# Reading a nanobody interface on a YdhG-like protein, mutant by mutant

The starting design was a 125-residue nanobody set against a YdhG-like domain-containing protein from unclassified Chloroflexota, with all three CDRs and part of the framework in contact. Nobody measured binding here: the structures and effects all came from structure prediction.

Target: MPTPASVEEYIAALPEAQRGPLQQLRAAVVGAAPEATEVITYQMPGLRLDDRFLVSYAAYRRHYSLFPASDAVVETLGDEVRPYLAGRGTIRFPADRPIPVDLVRRIVEVRLREHAAHGRRR

Starting nanobody: QVQLVESGGGSVQAGGSLRLSCAASGKTDSLAIMGWFRQAPGKEREGVAALWGDGSITYYADSVKGRFTVSLDNAKNTVYLQMNSLKPEDTALYYCAAKRPPGADVLAASEYDYWGQGTQVTVSA

Folding the sequences together gives this model.
Amino acid sequence: MPTPASVEEYIAALPEAQRGPLQQLRAAVVGAAPEATEVITYQMPGLRLDDRFLVSYAAYRRHYSLFPASDAVVETLGDEVRPYLAGRGTIRFPADRPIPVDLVRRIVEVRLREHAAHGRRR
Amino acid sequence: QVQLVESGGGSVQAGGSLRLSCAASGKTDSLAIMGWFRQAPGKEREGVAALWGDGSITYYADSVKGRFTVSLDNAKNTVYLQMNSLKPEDTALYYCAAKRPPGADVLAASEYDYWGQGTQVTVSA
């Protein structure tokens, strides 16, 4: 598939039923990191902050994914995020129920703290 | 096309250290995950360590956490695996691998599209 030119183009190409939920996921992600830049990376929507990867997310047939489930995310959020972990590094939200937008915001907040700590070290 | 070339393998006594390198060339700007895998004689290939494309996020198998460090030199398109406190159980053929889109599990070998030839690590008691 061709890489979309923008997040808007990505969403416009989705099946209609997925557009609303993906816009809600996008809004939660962007709202939690207002200084980050929206990009297309790895053929999917994402955010970069200080020219470094922060998060990415995508719609699939039966779920929405949020990347990454880093060790910091898993350890900080614990049992709250565990039901959504799908192997090492991936968070999945089932398409048959609402995306937990408050959890999404907290995941991004953990990523922001992790990102700030690593940016100062190197 | 992406090509991966490992180096840095060798023999060392238990407690020693080695640093593996994986030089990536070709169309590397689209790679999401790069990882290290190993296969000991008579065992299945297992994930050891992986990193997200810019090197900011890393993952480790439990058996190596605290002892191994994966890192990236973006300027050289080279991924490193620093292996400290080596044990005889770490003896294996080590492979570098890469994949383009994120999948479900960054340490699952079946999700990786590109593989190097492997470099042997032998740890003596």
């Amino acid at each position: 598939m061709p890489t979309p030119a923008s997040v808007e183009e990505y969403i416009a190409a989705l099946p209609e039923a997925q557009r609303g939920p993906l816009q809600q996921l996008r809004a939660a992600v962007v709202g939690a990191a207002p200084e980050a830049t929206e990009v297309i990376t790895y053929q999917m929507p994402g955010l970069r902050l200080d020219d470094r990867f922060l998060v990415s997310y995508a719609a699939y047939r039966r779920h929405y994914s949020l990347f990454p489930a880093s060790d910091a995310v898993v350890e900080t959020l614990g049992d709250e995020v565990r039901p959504y972990l799908a192997g090492r590094g991936t968070i999945r939200f089932p398409a048959d129920r609402p995306i937990p937008v408050d959890l999404v915001r907290r995941i991004v907040e953990v990523r922001l703290r992790e990102h700030a700590a690593h940016g100062r070290r190197r | 096309q992406v090509q991966l070339v490992e180096s840095g393998g060798g023999s060392v006594q238990a407690g020693g250290s080695l640093r593996l390198s994986c030089a990536a060339s070709g169309k590397t700007d689209s790679l999401a995950i790069m990882g290290w895998f190993r296969q000991a004689p008579g065992k299945e290939r297992e994930g050891v360590a992986a990193l997200w494309g810019d090197g900011s996020i890393t993952y480790y198998a439990d058996s190596v956490k605290g002892r191994f460090t994966v890192s990236l030199d973006n300027a050289k398109n080279t991924v490193y695996l620093q292996m400290n406190s080596l044990k005889p159980e770490d003896t294996a053929l080590y492979y570098c691998a890469a994949k383009r889109p994120p999948g479900a599990d960054v340490l699952a070998a079946s999700e990786y599209d590109y593989w190097g030839q492997g470099t042997q690590v032998t740890v003596s008691a």

Numbering runs sequentially along each chain rather than following an antibody scheme. Binder A32, W52 and P102 gathered around target Y42, with W52 also reaching F53, F67 and P68. Binder I57 lay against target F53, P68, S70 and R111. Binder Y59 and the CDR3 stretch from G103 to L107 held the target's G87–T90 loop, while binder R100 hydrogen-bonded to target Q43 and K65 formed a salt bridge with target D71.

Every substitution below was in the binder, and each mutant was built on and compared with the parent, meaning the best design up to that point.

## Around the three CDRs

With D105->E, the predicted hold on the target became much looser. In CDR3, D105 had rested against target G87 and R88, which the glutamate only grazed. Binder A104 picked up contacts with target A86 and G89, but V106 lost its backbone hydrogen bond to R88. The charge was unchanged, so the extra methylene probably upset the fit between the two loops.

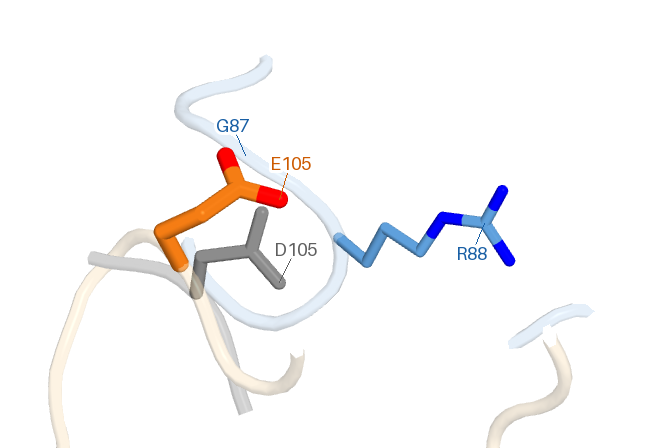
D105->E beside target G87 and R88, with the old side chain gray, the new one orange and target residues blue. The close-ups each come from a single predicted structure, whose polar contacts are dashed; the discussion ignores those that don't recur across predictions.

A32->M + D54->Y was roughly binding-neutral in the model. In CDR1, the methionine gave up alanine's contact with target Y42, though neighbouring L31 began to pack and hydrogen-bond there. In CDR2, the tyrosine settled against target R52, which D54 had only brushed, and binder P102 lost target M44. Gains and losses may have cancelled, and the parent stayed.

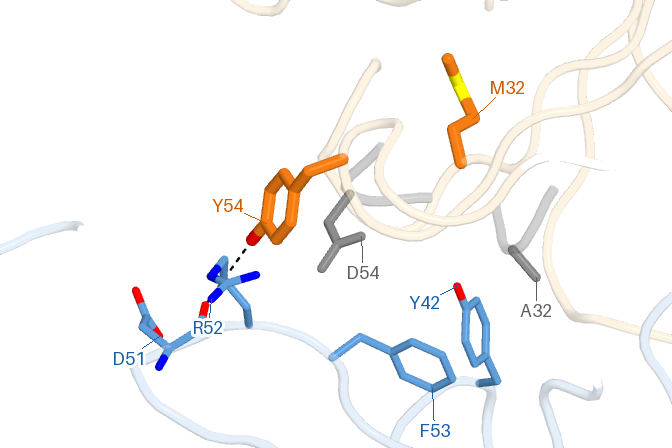
A32->M + D54->Y with target Y42, D51, R52 and F53.

Predicted affinity decreased after I57->F. The CDR2 isoleucine had touched target F53, P68, S70 and R111, whereas phenylalanine kept only P68. A larger hydrophobic group thus made less contact, which suggested that a rigid ring could not settle where the branched side chain had.

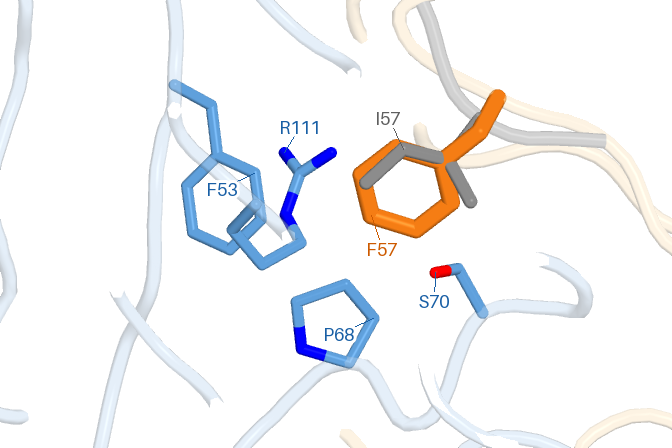
I57->F with target F53, P68, S70 and R111.

The computed binding call for I57->V + A104->P was a gain, and this mutant became the parent. Valine retained just the contact with target S70. In CDR3, proline kept the backbone hydrogen bond to target T90 but lost alanine's bond to R88, and binder G103 lost its own bond to T90. A shrinking set of contacts did not explain the gain. Proline may have stiffened the loop usefully, or valine may have fitted more easily, but neither was tested alone.

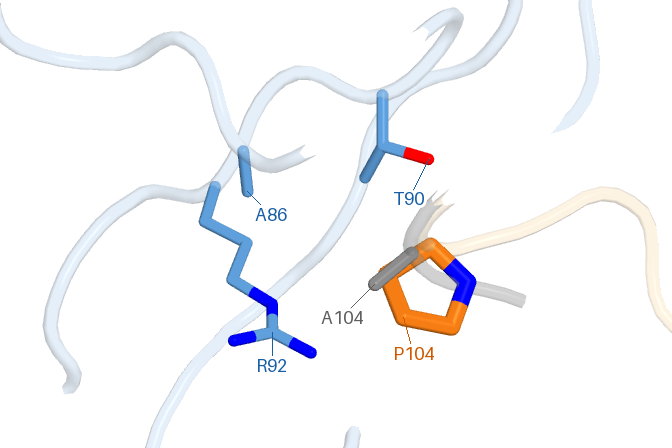
A104->P with target A86, T90 and R92.

S30->P + L31->V left the modelled hold neither tighter nor looser, and was not kept. Both CDR1 positions merely skimmed target Y42 before and after, and the only addition was binder V57 touching target P68. These side chains seemed too peripheral to matter much.

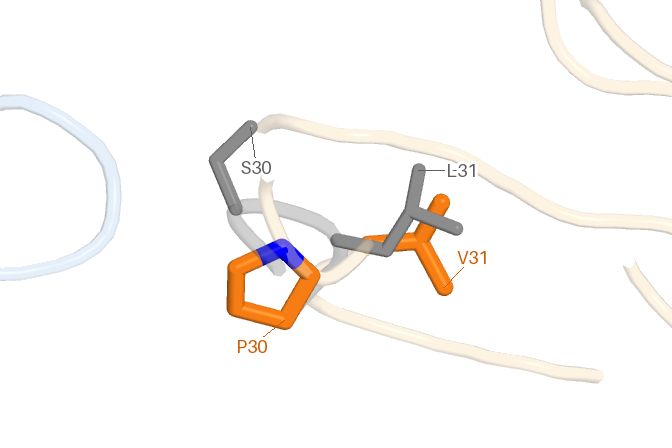
S30->P + L31->V, with no target residue close enough to be drawn.

D54->G + P104->W was predicted to hinder binding severely. Glycine lost the hydrogen bond that D54 made in this parent to the backbone of target F53. Tryptophan kept the T90 bond and spread over target A86, G87 and R92, while binder G103 regained its bond to T90. That added contact did not compensate. The lost aspartate, the lost proline rigidity or the ring's bulk could each have been responsible.

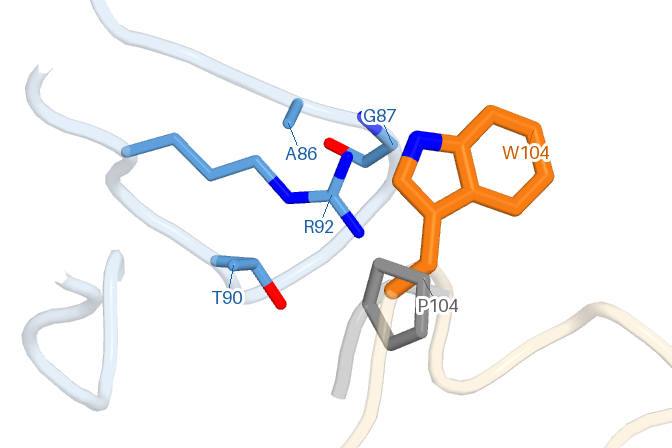
P104->W with target A86, G87, T90 and R92.

## The loop around target R88

Following Y59->R, computed affinity fell sharply. Y59, in CDR2, had lain against target R88 and G89, and with arginine there the model found no reliable placement to read contacts from. Plausibly, a flexible cation beside R88 was a poor replacement for a flat ring that could cover both the arginine and the exposed glycine backbone.

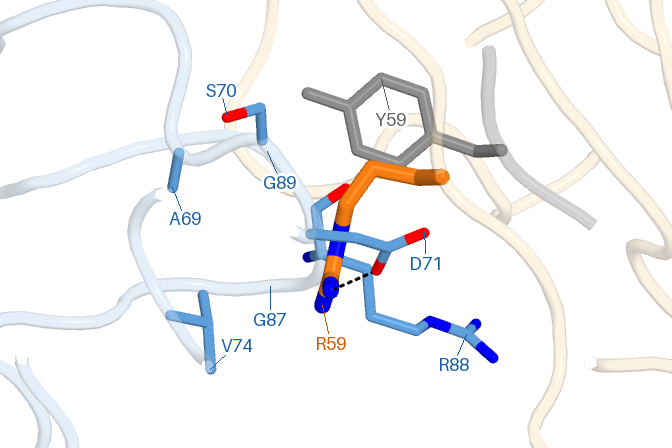
Y59->R with target A69, S70, D71, V74 and G87 to G89.

For D105->E, now on the V57/P104 parent, the predicted call was a loss. Aspartate had packed against target G87 and R88 and hydrogen-bonded to the R88 backbone, while glutamate kept only G87. Backbone bonds reshuffled around binder G103 and P104, and V106 again lost its bond to R88. Seeing that on both parents strengthened the inference that side-chain length mattered here.

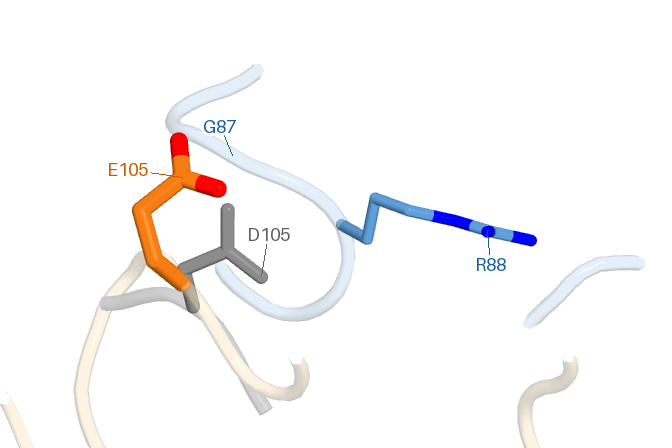
D105->E on the V57/P104 parent, with target G87 and R88.

Y59->L + D105->S made the expected hold far looser. Leucine left target R88 and G89 for S70 and D71. Serine preserved the G87 contact and the bond to the R88 backbone, but no longer packed against R88. A new salt bridge from binder D54 to target R48 did not rescue the design. Both substitutions uncovered R88, a likely cause, although their shares could not be separated.

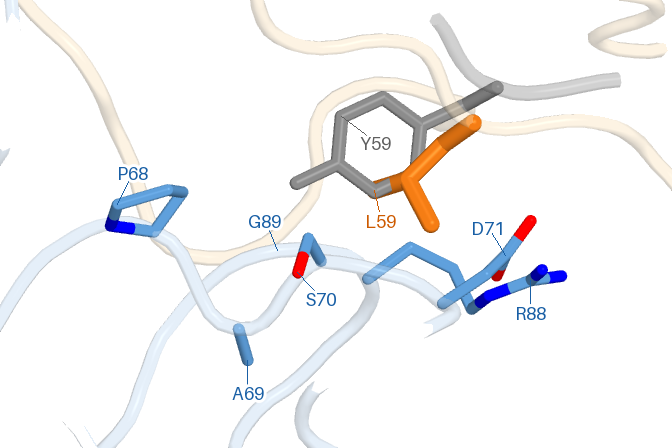
Y59->L with target P68 to D71, R88 and G89.

Y59->D strongly hindered binding in the prediction. Aspartate still touched target R88 but lost G89, and the whole nanobody shifted. Binder D54 found a salt bridge with target R111, yet W52 came off target F53, and the backbone bonds from binder Y60 to target R88 and from P104 to T90 disappeared. Opposite charge was evidently not enough. Together with the arginine and leucine mutants, this pointed to tyrosine's shape as what kept the binder seated.

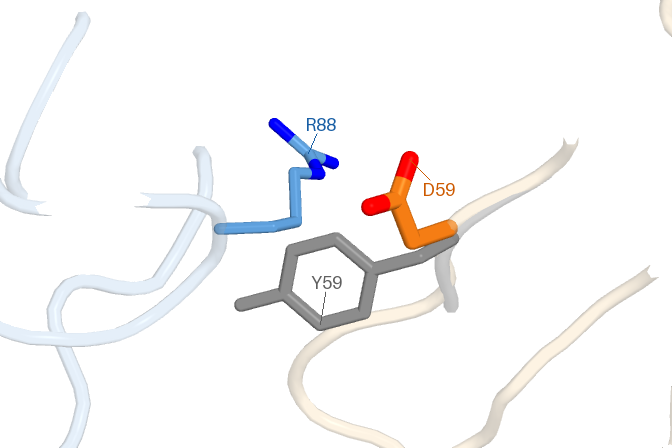
Y59->D with target R88, the old binder laid onto the new pose.

## The patch around target Y42

Modelled affinity dropped with A32->L + P104->W. Leucine only grazed target Y42, where alanine had packed, although binder L31 and G53 made new contacts with that tyrosine. Tryptophan lay on target G87 and R92, with backbone bonds to G87 and T90. Both mutants carrying W104 had now fared worse despite its extra contacts, which cast suspicion on it, though each carried another substitution too.

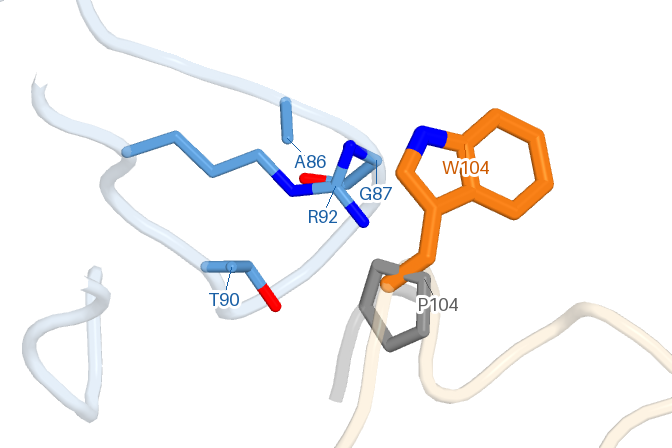
P104->W with target A86, G87, T90 and R92.

The binding call for W52->F was a predicted gain, and it was carried forward into the parent. Phenylalanine kept this CDR2 position's contacts with target Y42, F53 and P68, dropping only F67. The contacts alone did not account for the improvement. One reasonable inference was that the smaller ring sat more comfortably in this aromatic, largely nonpolar patch.

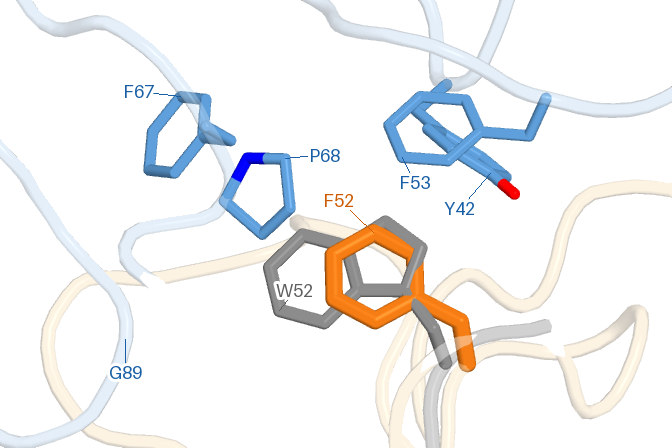
W52->F with target Y42, F53, F67, P68 and G89.

With P101->Q, the computed hold was about the same, so the parent stood. This CDR3 proline had made no consistent contact, and glutamine only brushed target Y42, Q43, M44 and Y60. Such glancing contact apparently added little.

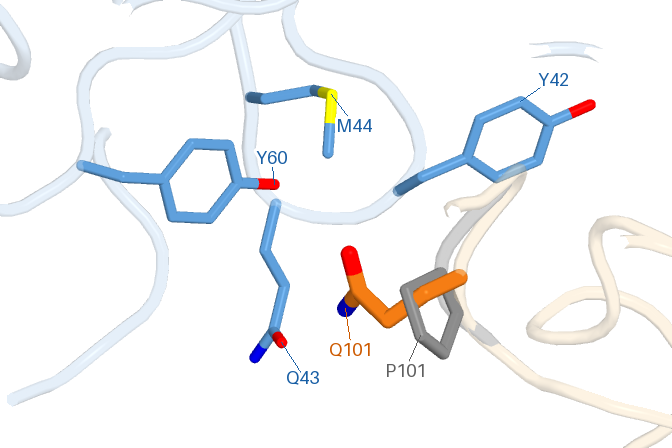
P101->Q with target Y42, Q43, M44 and Y60.

K99->M + P101->Q came out binding-neutral in the model and was also set aside. Position 99 in CDR3 had no stable contact as lysine or methionine. This time Q101 hydrogen-bonded to the backbone of target Y42 and binder G103 bonded to T90, while D54 lost its bond to target F53. Trading polar contacts like this seemed to bring no net benefit.

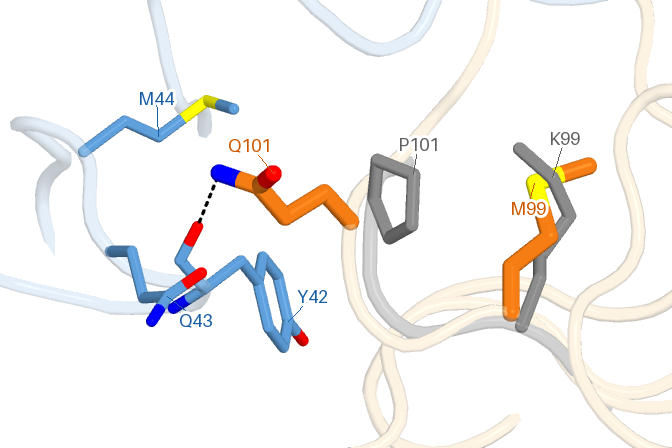
K99->M + P101->Q with target Y42, Q43 and M44.

## The CDR2 flank and the CDR1–CDR3 side

Predicted affinity fell steeply after V57->L. Valine had nestled against target P68 and S70 in this parent, and the leucine mutant gave no trustworthy binding pose. Both valine and isoleucine branch at the beta carbon, whereas leucine and phenylalanine carry their bulk farther out. The site therefore appeared to prefer a compact, beta-branched residue.

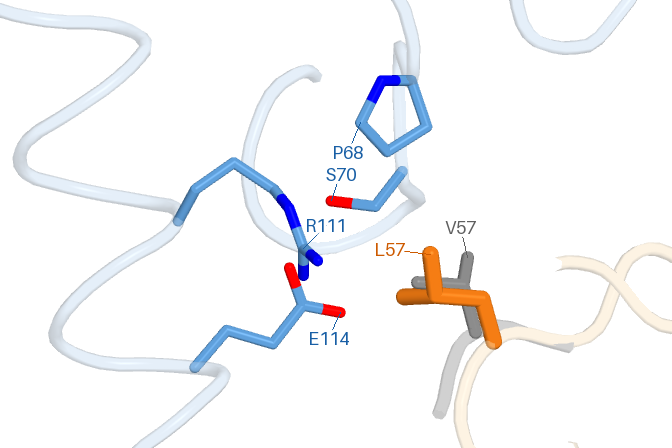
V57->L with target P68, S70, R111 and E114.

The modelled call for R100->Y was a loss. In this parent, the CDR3 arginine only skimmed target Y42. Tyrosine packed against Y42 and Q43 and hydrogen-bonded to both, which looked attractive and left the outcome unexplained by contacts. The ring may have imposed a cost on the loop's shape, or the arginine's charge may have been useful.

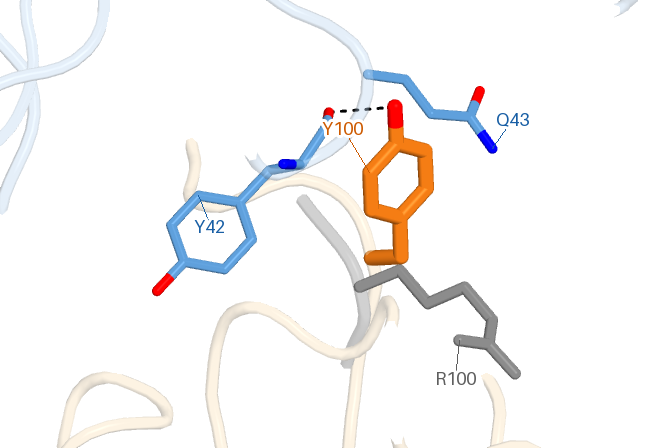
R100->Y with target Y42 and Q43.

S30->D was predicted to make the hold neither tighter nor looser, and the parent remained. Aspartate, like serine, sat at the fringe of target Y42. As with proline earlier, this CDR1 position seemed largely indifferent to its side chain.

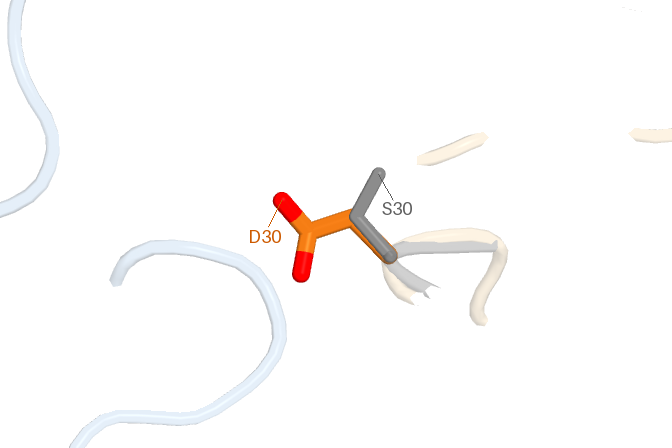
S30->D, with no target residue close enough to be drawn.

G103->D + D105->K was expected to hinder binding greatly. G103 had lightly touched target F67 and T90, and D105 had held G87 and R88, but the mutant could not be placed with any confidence. Aspartate may have crowded a spot suited to glycine, and lysine put a long, positive side chain next to R88. Either could have been enough.

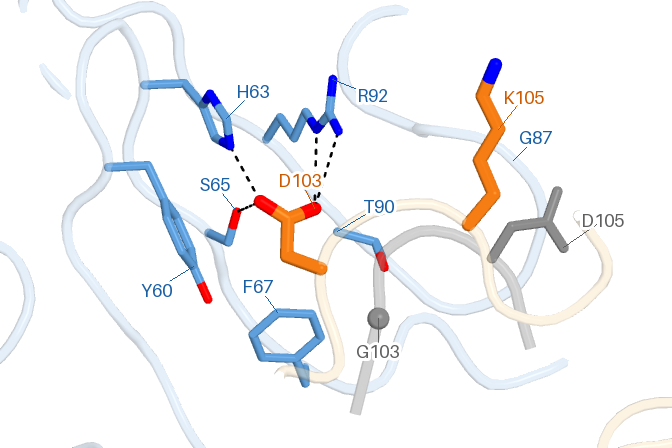
G103->D + D105->K with target Y60, H63, S65, F67, G87, T90 and R92.

## The resulting interface

The best design overall carried W52->F + I57->V + A104->P. It was predicted to bind far better than the starting nanobody, and its interface was modelled with confidence.

Final nanobody: QVQLVESGGGSVQAGGSLRLSCAASGKTDSLAIMGWFRQAPGKEREGVAALFGDGSVTYYADSVKGRFTVSLDNAKNTVYLQMNSLKPEDTALYYCAAKRPPGPDVLAASEYDYWGQGTQVTVSA

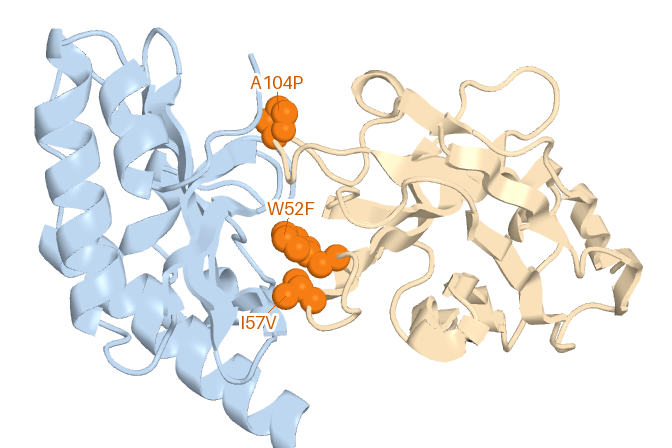
The whole final complex, target pale blue and binder pale orange, with side chains that differ from the start as orange spheres.

The predictions favored a close fit around the target's G87–T90 loop, especially R88. That meant tyrosine at binder 59 lying over R88 and G89, a short aspartate at 105 reaching the R88 backbone, and V106 and L107 packed alongside. Backbone hydrogen bonds from binder Y60, P104 and V106 secured this loop, and K65 paired with target D71 nearby.

At the target's Y42, F53 and P68 patch, they favored phenylalanine over tryptophan at binder 52, flanked by A32 against Y42, D54 against the F53 backbone and P102 against M44 and F67. Position 57 was best served by a small, beta-branched side chain against target P68 and S70, although valine's gain came only in combination with P104. Positions 30, 31, 99 and 101 tolerated the substitutions tried without gaining from them.

The predictions argued against replacing Y59, lengthening D105, putting leucine or phenylalanine at 57, or putting tyrosine at 100. Tryptophan at 104 and the G103->D + D105->K pair were also disfavored, with the individual blame less certain. On this surface, the model tended to reward compact side chains that preserved the fit over larger ones that added contacts.